Student: The target is a response regulator from Burkholderiales, with this sequence: MSLNPPRILLVEDEAIIAFDIFMQLKDLGYDAVGPVKTGERAIEAAGHLRPDLILMDIHLAGEMDGISAAQAIRTQFDLPCVFLSAFDGDATRERAMLAKPSGYLTKPFAECDLRTVIEDALANP

The starting binder is a nanobody, with this sequence: QLQLVESGGGLVQAGGSMRLSCAASRNDDIIYMGWHRQAPGKQRELVAKIIYYSIDYADSVKGRFTISRDNTKNTVYLQMNSLKVEDTAVYYCAAFGFEENELYWGQGTQVTVSS

Predicted structure:
């Protein structure tokens, strides 16, 4: 048993969704941190909090979207991201995959799908 | 970090009313504010909560308690009417927001309902 549960940073700008996912992470036994609501804050939090994984909504408040934030985080800190996405067009999905995410989860999702994508991402960052 | 200050508790006779207040030290990006209670020998339980525009109550207090929020003062209130002896508990304010990293709790305020 790990004495230090994996630290998961949540990046989500919609308050109800952010609270819901954050509580799911806690219920699953993770060290949930954040949530933060902009790509810029996500980059800052990744550096300061050093999470093991970032759950990154593609569409965020501010100028920077989640794909750009994930690329910056990989470049600056070598930290893995799992994207959270609503239904998006092929161009958005293709652009997201160029960021080499450790997973991709379409909203809405069940708690078991969240657990599975996180476990896979942590095993194969 | 978020600090919560409860006030308004005390002793009241059954059938009476009481209003609890909880002020948060910062009002930036608070998502959740709510009231929980813990009676002697019991687990802490939800009483009422506000998430954004959504309000929810425990079944045991519906129709008697009203939660409200004053965003200009970053304060949540619990108006408790038709109080019963079984409402006796320590009442805790709870809050959660962006970049707070955890749910924060006040120190609690005792409410005692005498017959």
């Amino acid at each position: 048993m790990s004495l230090n549960p994996p630290r998961i940073l949540l990046v989500e700008d919609e308050a109800i969704i952010a609270f819901d996912i954050f509580m799911q992470l806690k219920d699953l036994g993770y060290d949930a941190v954040g949530p933060v609501k902009t790509g810029e804050r996500a980059i800052e939090a990744a550096g300061h909090l050093r999470p093991d994984l970032i759950l990154m909504d593609i569409h965020l408040a501010g100028e920077m979207d989640g794909i750009s934030a994930a690329q910056a985080i990989r470049t600056q800190f070598d930290l893995p991201c799992v994207f959270l996405s609503a239904f998006d067009g092929d161009a958005t999905r293709e652009r997201a995959m160029l960021a080499k995410p450790s997973g991709y989860l379409t909203k809405p999702f069940a708690e078991c799908d969240l657990r599975t994508v996180i476990e896979d991402a942590l095993a194969n960052p | 970090q978020l600090q919560l200050v409860e006030s308004g508790g005390g002793l009241v006779q059954a059938g009476g009313s009481m209003r609890l207040s909880c002020a948060a030290s910062r009002n930036d990006d608070i998502i959740y504010m709510g009231w929980h209670r813990q009676a002697p020998g019991k687990q802490r339980e939800l009483v009422a909560k506000i998430i954004y525009y959504s309000i929810d109550y425990a079944d045991s207090v519906k129709g008697r308690f009203t939660i409200s929020r004053d965003n200009t003062k970053n304060t949540v209130y619990l108006q408790m009417n038709s109080l019963k002896v079984e409402d006796t508990a320590v009442y805790y304010c709870a809050a959660f927001g962006f970049e707070e990293n955890e749910l924060y709790w006040g120190q609690g305020t005792q409410v005692t309902v005498s017959s």

Where do they meet?

Tutor: The site spans a target helix carrying Ala15, Ile16, Phe19, Asp20 and Met23, the loop from Gly34 to Lys37, and nearby Arg41. All three of the nanobody's binding loops, CDR1 to CDR3, reach it. Numbering runs sequentially along each chain, without an antibody scheme. Structures and outcomes alike are computed predictions, not measurements.

Student: The first trial changes the binder's Ile51 to Asp, Phe96 to Arg and Phe98 to Arg. Ile51, in CDR2, touches target Ile16 and Phe19, while both CDR3 rings meet target Pro35 and its surroundings. Can these mutations be regarded as beneficial?

Tutor: No, they are predicted to be severely detrimental, and the starting design remains the current lead. No reliable pose emerges. Putting charges against a largely nonpolar surface is probably costly, though the mutations' effects cannot be separated.

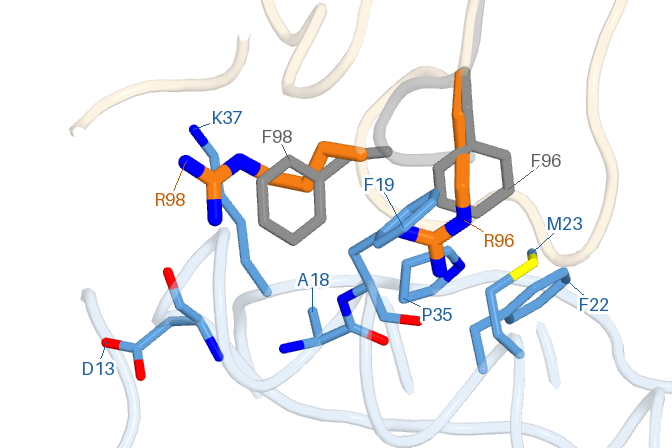
Phe96 to Arg and Phe98 to Arg, overlaid on the earlier pose, with old side chains gray, new ones orange and target residues, including Phe19 and Pro35, blue. Here and below, any dashes link polar atoms that lie close in one sampled model; some don't hold up in repeat predictions, and the text doesn't count them.

Student: Next come Ser54 to Arg and Asn101 to Gly. Ser54, in CDR2, has no steady partner; Asn101, in CDR3, touches target Val33 and hydrogen-bonds to Gly34. Does the binder stick better?

Tutor: No, predicted binding stays roughly where it was, so neither is adopted. Arg54 reaches target Ile16, and binder Phe96 picks up target Met23. Gly101 keeps the backbone bond to target Gly34 but gives up the other contacts. Gains and losses may cancel.

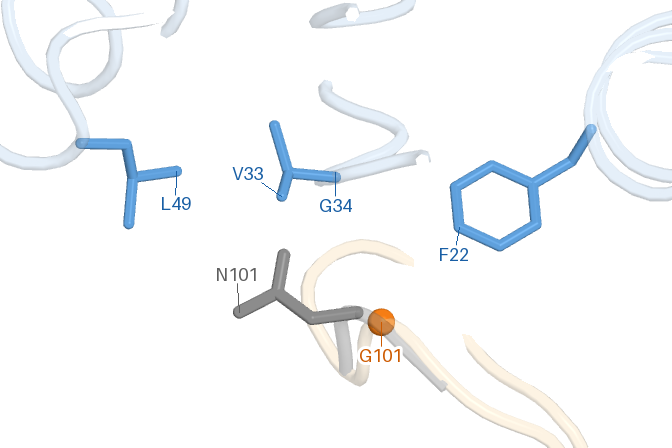
Asn101 to Gly, beside target Val33 and Gly34.

Student: Suppose we swap Tyr52 to Asp, Asn101 to Gly and Leu103 to Phe. Tyr52, in CDR2, rests on target Ile16, Asn101 meets target Val33 and Gly34, and Leu103, in CDR3, makes no lasting contact. Does the binder hold on any differently?

Tutor: Yes, it is predicted to hold on far better, and this becomes the current lead. Phe103 lies against target Phe19 and Met23, which binder Phe96 now also reaches. Asp52 still touches target Ile16, and Gly101 keeps its backbone bond. Broader coverage of the nonpolar helix face is a plausible reason, but no mutation is isolated.

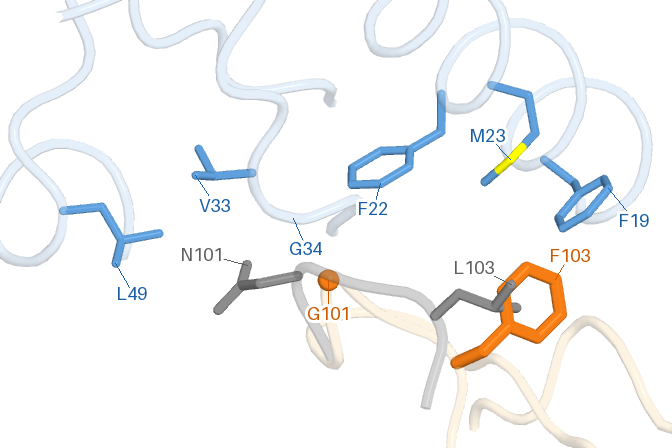
Asn101 to Gly and Leu103 to Phe, with target Phe19, Met23 and Gly34.

Student: Now take Ser54 to Arg with Phe98 to Tyr. Ser54 grazes target Ile16; Phe98 sits among target Asp13, Ala18, Pro35, Val36 and Lys37. Relative to the current lead, would these be expected to raise or lower binding?

Tutor: Raise it, most likely, and both are carried forward. Tyr98 keeps the ring's contacts and adds hydrogen bonds to the target backbone at Glu12, Asp13 and Ala15. Arg54 forms a salt bridge with target Asp20, and both it and binder Tyr53 lean on target Ile16. Either mutation could be helping by adding polar bonds without sacrificing packing.

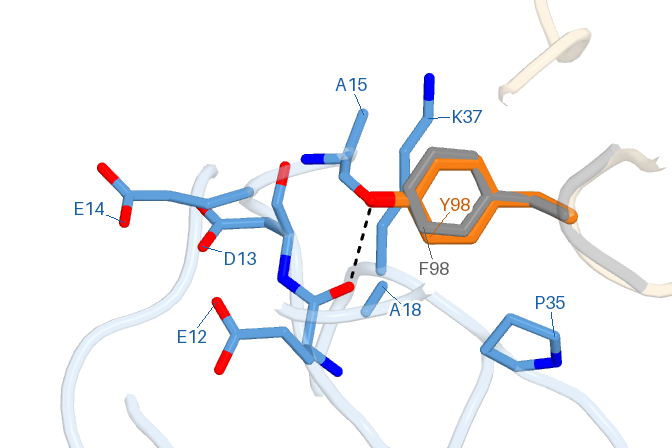
Phe98 to Tyr, with target Glu12, Asp13, Ala15 and Pro35.

Student: Gly97, in CDR3, only brushes target Pro35. Would you keep Gly97 to Val or drop it?

Tutor: Keep it; predicted binding improves, making this the current lead. The contacts do not explain why, since Val97 has no steady target partner. Binder Ile51 gains target Ala15, while Tyr98 loses its bond to target Glu12 and its packing against Asp13, and binder Phe103 leaves target Met23. Valine may stiffen the loop in a useful shape.

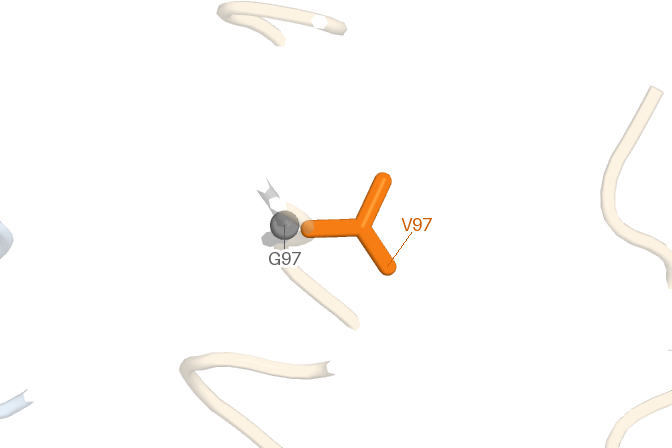
Gly97 to Val, with no target residue close enough to draw.

Student: Asp52 touches target Ile16. Glu99, in CDR3, bonds backbone to backbone with target Pro35, rests on Val36 and forms a salt bridge with Arg41. Can Asp52 to Gln with Glu99 to Ala be considered beneficial?

Tutor: No, the pair is predicted to be strongly detrimental. Gln52 still touches target Ile16, and binder Tyr98 regains its bond to target Glu12, but Ala99 keeps only the backbone bond. Losing the salt bridge is the likeliest cost, although Gln52 may contribute.

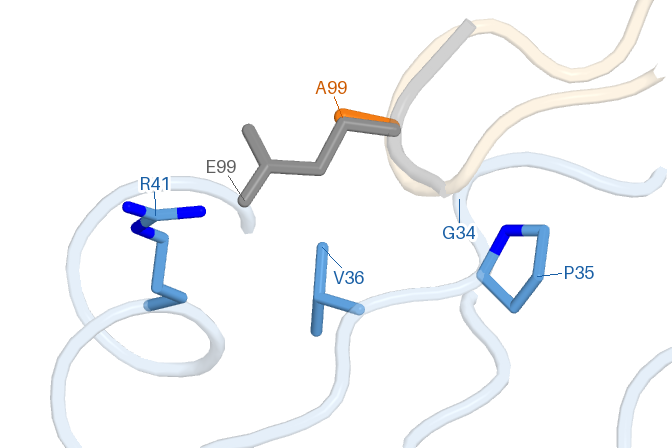
Glu99 to Ala, with target Pro35, Val36 and Arg41.

Student: Ile31, in CDR1, lies against target Ala15 and Phe19. Does Ile31 to Glu make the binder stick better?

Tutor: No, it makes predicted binding much worse, and the binder cannot be placed with confidence. Here the loss belongs to a single mutation. A carboxylate would probably have to shed water against these nonpolar side chains, with nothing to bond to in return.

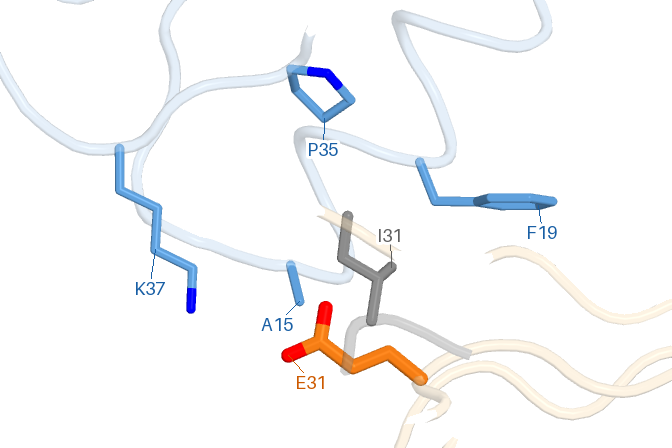
Ile31 to Glu, with target Ala15 and Phe19.

Student: What about Ile31 to Met, Arg54 to Thr and Tyr98 to Thr? Ile31 covers target Ala15 and Phe19, Arg54 meets target Ile16 and Asp20, and Tyr98 spans from the target's Asp13 backbone to Lys37. Does the hold change?

Tutor: Yes, the modelled binder loses much of its hold. Met31 keeps its partners and adds target Pro35, but Thr54 loses the salt bridge and Thr98 reaches only target Pro35. Binder Asp29 loses its salt bridge to target Lys37, and binder Asp52 and Tyr53 leave target Ile16. The threonines seem too short to do their predecessors' work.

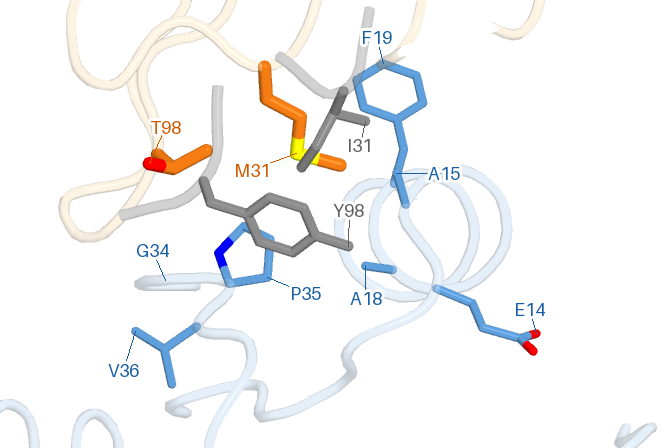
Tyr98 to Thr and Ile31 to Met, with target Ala15, Phe19 and Pro35.

Student: Another trial combines Asp52 to Glu, Tyr53 to Phe and Tyr98 to Ile. The CDR2 pair touch target Ile16, and Tyr98 bonds to the target backbone at Asp13 and Ala15. Should binding rise or fall?

Tutor: It is expected to fall steeply. Glu52 shifts to target Ala15, Phe53 disengages, and Ile98 retains only target Pro35 and Lys37. Binder Phe103 regains target Met23, but the salt bridges to target Asp20 and Lys37 disappear, as does the backbone bond to Pro35. Such scattered losses suggest that the replaced residues help seat the whole interface.

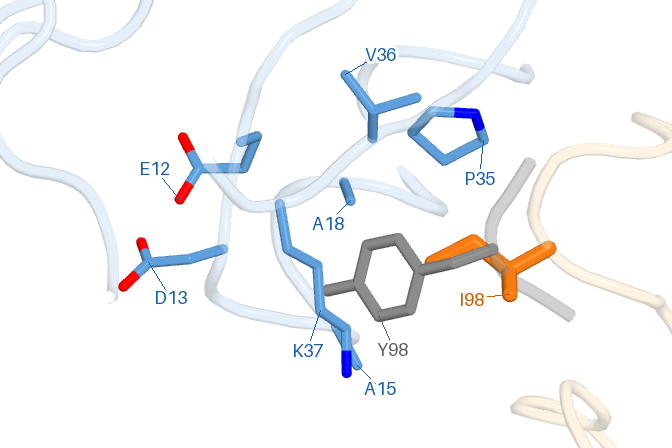
Tyr98 to Ile, with target Asp13, Ala15, Pro35 and Lys37.

Student: Glu99 pairs with target Arg41, and Phe103 rests on target Phe19. Would you keep or drop Glu99 to Trp with Phe103 to Ile?

Tutor: Drop it; predicted binding suffers badly. Trp99 keeps the backbone bond and spreads over target Val36, Arg41, Glu44, Ala45 and His48. Ile103 loses target Phe19, which binder Lys49 now touches. The extra surface apparently cannot make up for losing both a charge pair and an aromatic contact.

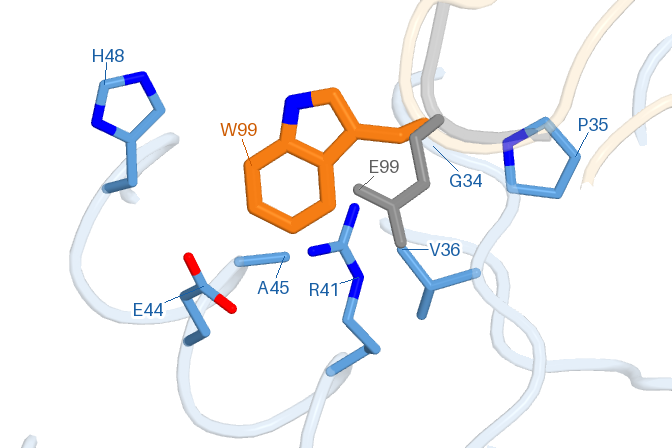
Glu99 to Trp, with target Arg41, Glu44, Ala45 and His48.

Student: Consider Glu99 to Asp and Glu100 to Ser. Glu99 meets target Pro35, Val36 and Arg41, whereas Glu100 just skims target Gly34. Can these be regarded as beneficial?

Tutor: No, they are predicted to be inconsequential, and the current lead stays. Asp99 loses target Val36 but preserves the backbone bond and salt bridge, while binder Tyr98 regains its bond to target Glu12. This suggests that charge matters more than length at position 99.

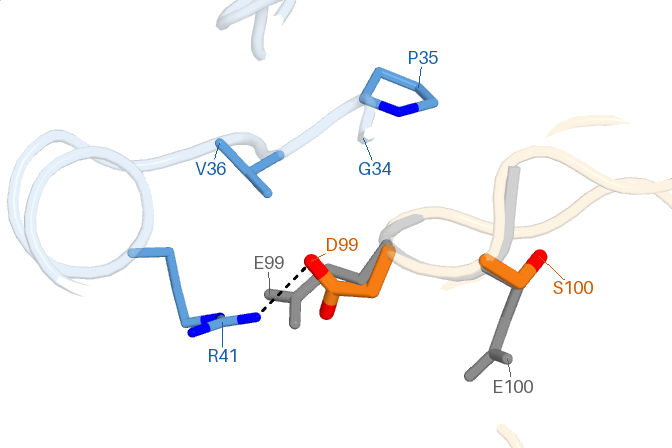
Glu99 to Asp and Glu100 to Ser, with target Gly34 and Arg41.

Student: Then come Ile31 to Met, Glu99 to Met and Gly101 to Trp, at positions touching target Phe19, Arg41 and Gly34 respectively. Do they make the binder stick better?

Tutor: No, computed binding is far worse, with no dependable pose to inspect. Met99 cannot form a salt bridge, and tryptophan may crowd the close backbone approach at position 101, but both explanations are inferences.

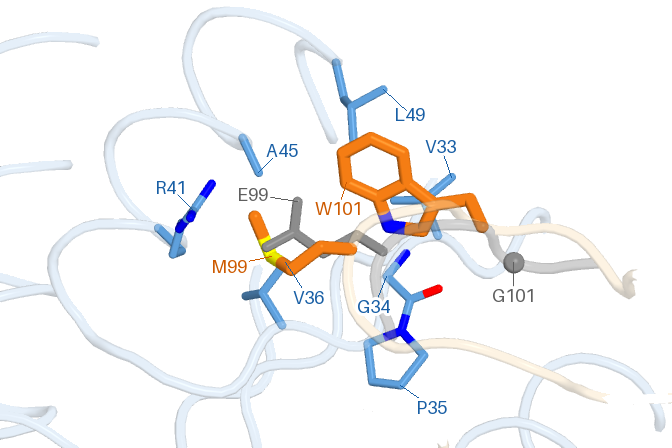
Gly101 to Trp and Glu99 to Met, with target Val33, Gly34 and Arg41.

Student: Tyr53 and Arg54 touch target Ile16, and the binder's Arg54 and Glu99 pair with target Asp20 and Arg41. If we swap Tyr53 to His, Arg54 to Gln and Glu99 to Val, is the hold any different?

Tutor: Yes, it is predicted to weaken greatly. His53 has no stable contact, Gln54 scarcely reaches target Ile16, and Val99 retains only its backbone bond. Removing both charge pairs while loosening CDR2 plausibly accounts for it.

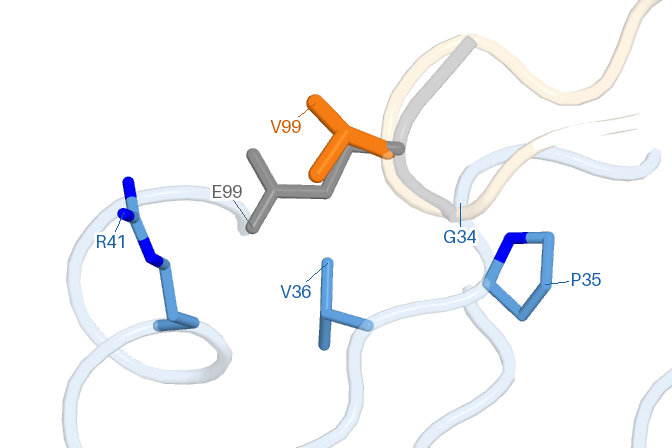
Glu99 to Val, with target Pro35, Val36 and Arg41.

Student: Ile51 covers target Ala15, Ile16 and Phe19, Tyr98 lies against target Ala18 and Pro35, and Phe103 meets target Phe19. Would Ile51 to Thr, Tyr98 to Glu and Phe103 to Leu raise or lower binding?

Tutor: Lower it sharply, according to the prediction, which leaves the pose uncertain. Together they remove aromatic and nonpolar surface, and Glu98 might also be repelled by the target's acidic stretch from Glu12 to Glu14.

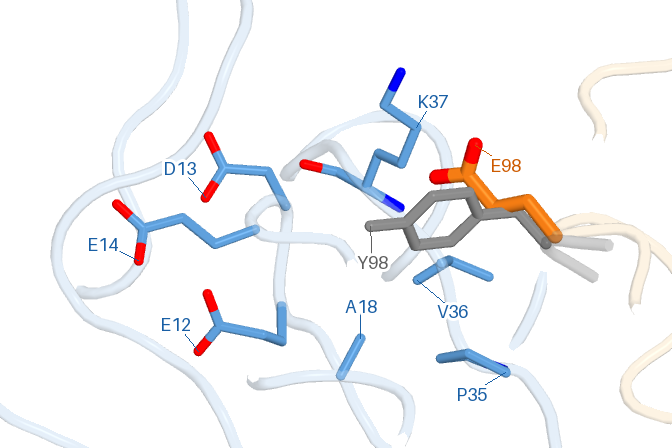
Tyr98 to Glu, overlaid on the earlier pose, with target Glu12, Asp13, Glu14 and Lys37.

Student: Glu100 grazes target Gly34, and Gly101 bonds to that residue's backbone. Would you keep or drop Glu100 to Gln with Gly101 to Gln?

Tutor: Drop it; predicted binding suffers heavily, and no convincing pose is found. Since serine was tolerated at position 100, suspicion falls on losing glycine's small size or backbone freedom. Yet the starting design accommodated Asn101, so any need for glycine may depend on the surrounding loop.

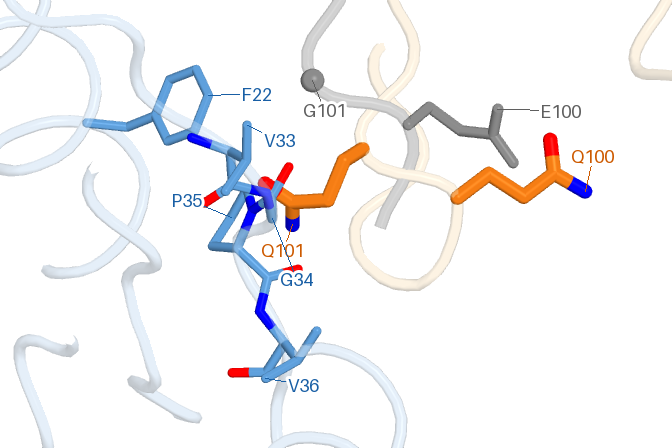
Glu100 to Gln and Gly101 to Gln, overlaid on the earlier pose, with target Val33 and Gly34.

Student: The binder's Tyr32, in CDR1, Phe96 and Phe103 all meet target Phe19, with Phe96 also touching target Phe22, Met23 and Pro35. Can Tyr32 to His, Phe96 to Tyr and Phe103 to Thr be counted as beneficial?

Tutor: No, they are predicted to be highly detrimental, and the new contacts cannot be assigned reliably. Each brings more polarity around target Phe19, which probably suits this hydrophobic patch poorly.

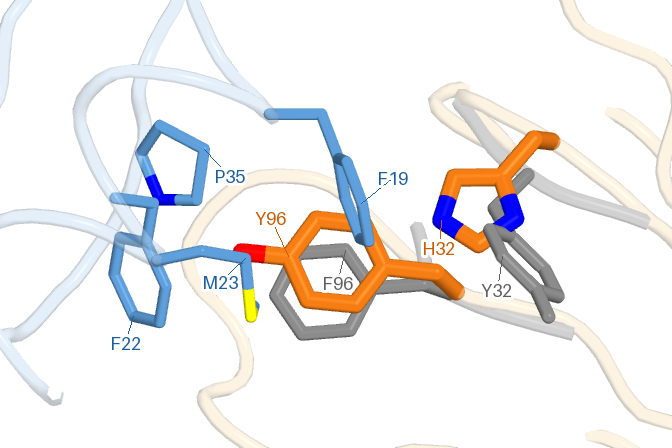
Phe96 to Tyr and Tyr32 to His, overlaid on the earlier pose, with target Phe19, Phe22 and Met23.

Student: Tyr32 touches target Phe19, and Ile51 touches target Ala15, Ile16 and Phe19. Does Tyr32 to Met with Ile51 to Leu make the binder stick better?

Tutor: No, it makes predicted binding worse. Met32 finds no steady partner and Leu51 keeps only target Phe19, although binder Phe103 regains target Met23. Both replacements are nonpolar, so shape appears to matter as well as hydrophobicity.

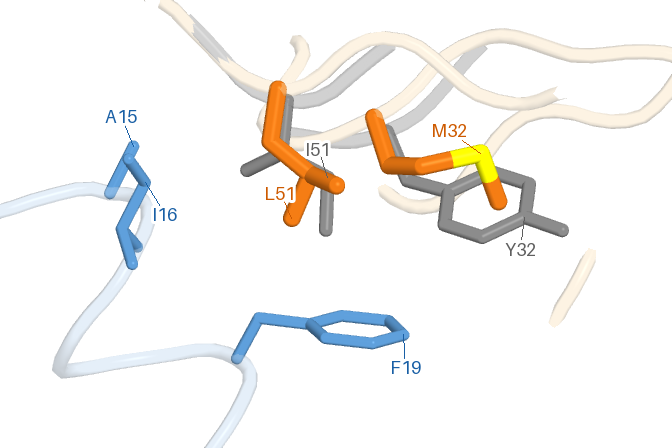
Ile51 to Leu and Tyr32 to Met, with target Ala15, Ile16 and Phe19.

Student: Which design comes out best overall?

Tutor: The one carrying Tyr52 to Asp, Ser54 to Arg, Gly97 to Val, Phe98 to Tyr, Asn101 to Gly and Leu103 to Phe. It is predicted to bind far better than the start, with a confidently modelled interface. Its sequence is: QLQLVESGGGLVQAGGSMRLSCAASRNDDIIYMGWHRQAPGKQRELVAKIIDYRIDYADSVKGRFTISRDNTKNTVYLQMNSLKVEDTAVYYCAAFVYEEGEFYWGQGTQVTVSS

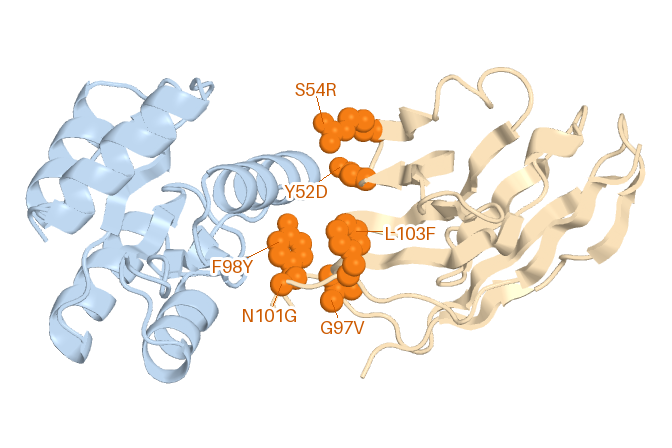
The final complex, with the target pale blue, the binder pale orange and side chains that differ from the start as orange spheres.

Student: What does this target want from a binder?

Tutor: The predictions favor a fitted, largely nonpolar cover over target Ala15, Ile16, Phe19 and Met23, supplied by isoleucines at binder positions 31 and 51 and aromatic rings at 32, 96 and 103. They favor tyrosine at 98, packing against the target loop while bonding to backbone, with valine at 97 and glycine at 101. Around this core, the preferred design matches charges: binder Asp29 with target Lys37, binder Arg54 with target Asp20, and either Glu or Asp at binder position 99 with target Arg41.

Most mutations came in groups, so the evidence is most direct at binder positions 31 and 97. With that caution, the predictions argue against charging the nonpolar core, removing the rings at 98 and 103, neutralizing 99 or putting a large side chain at 101.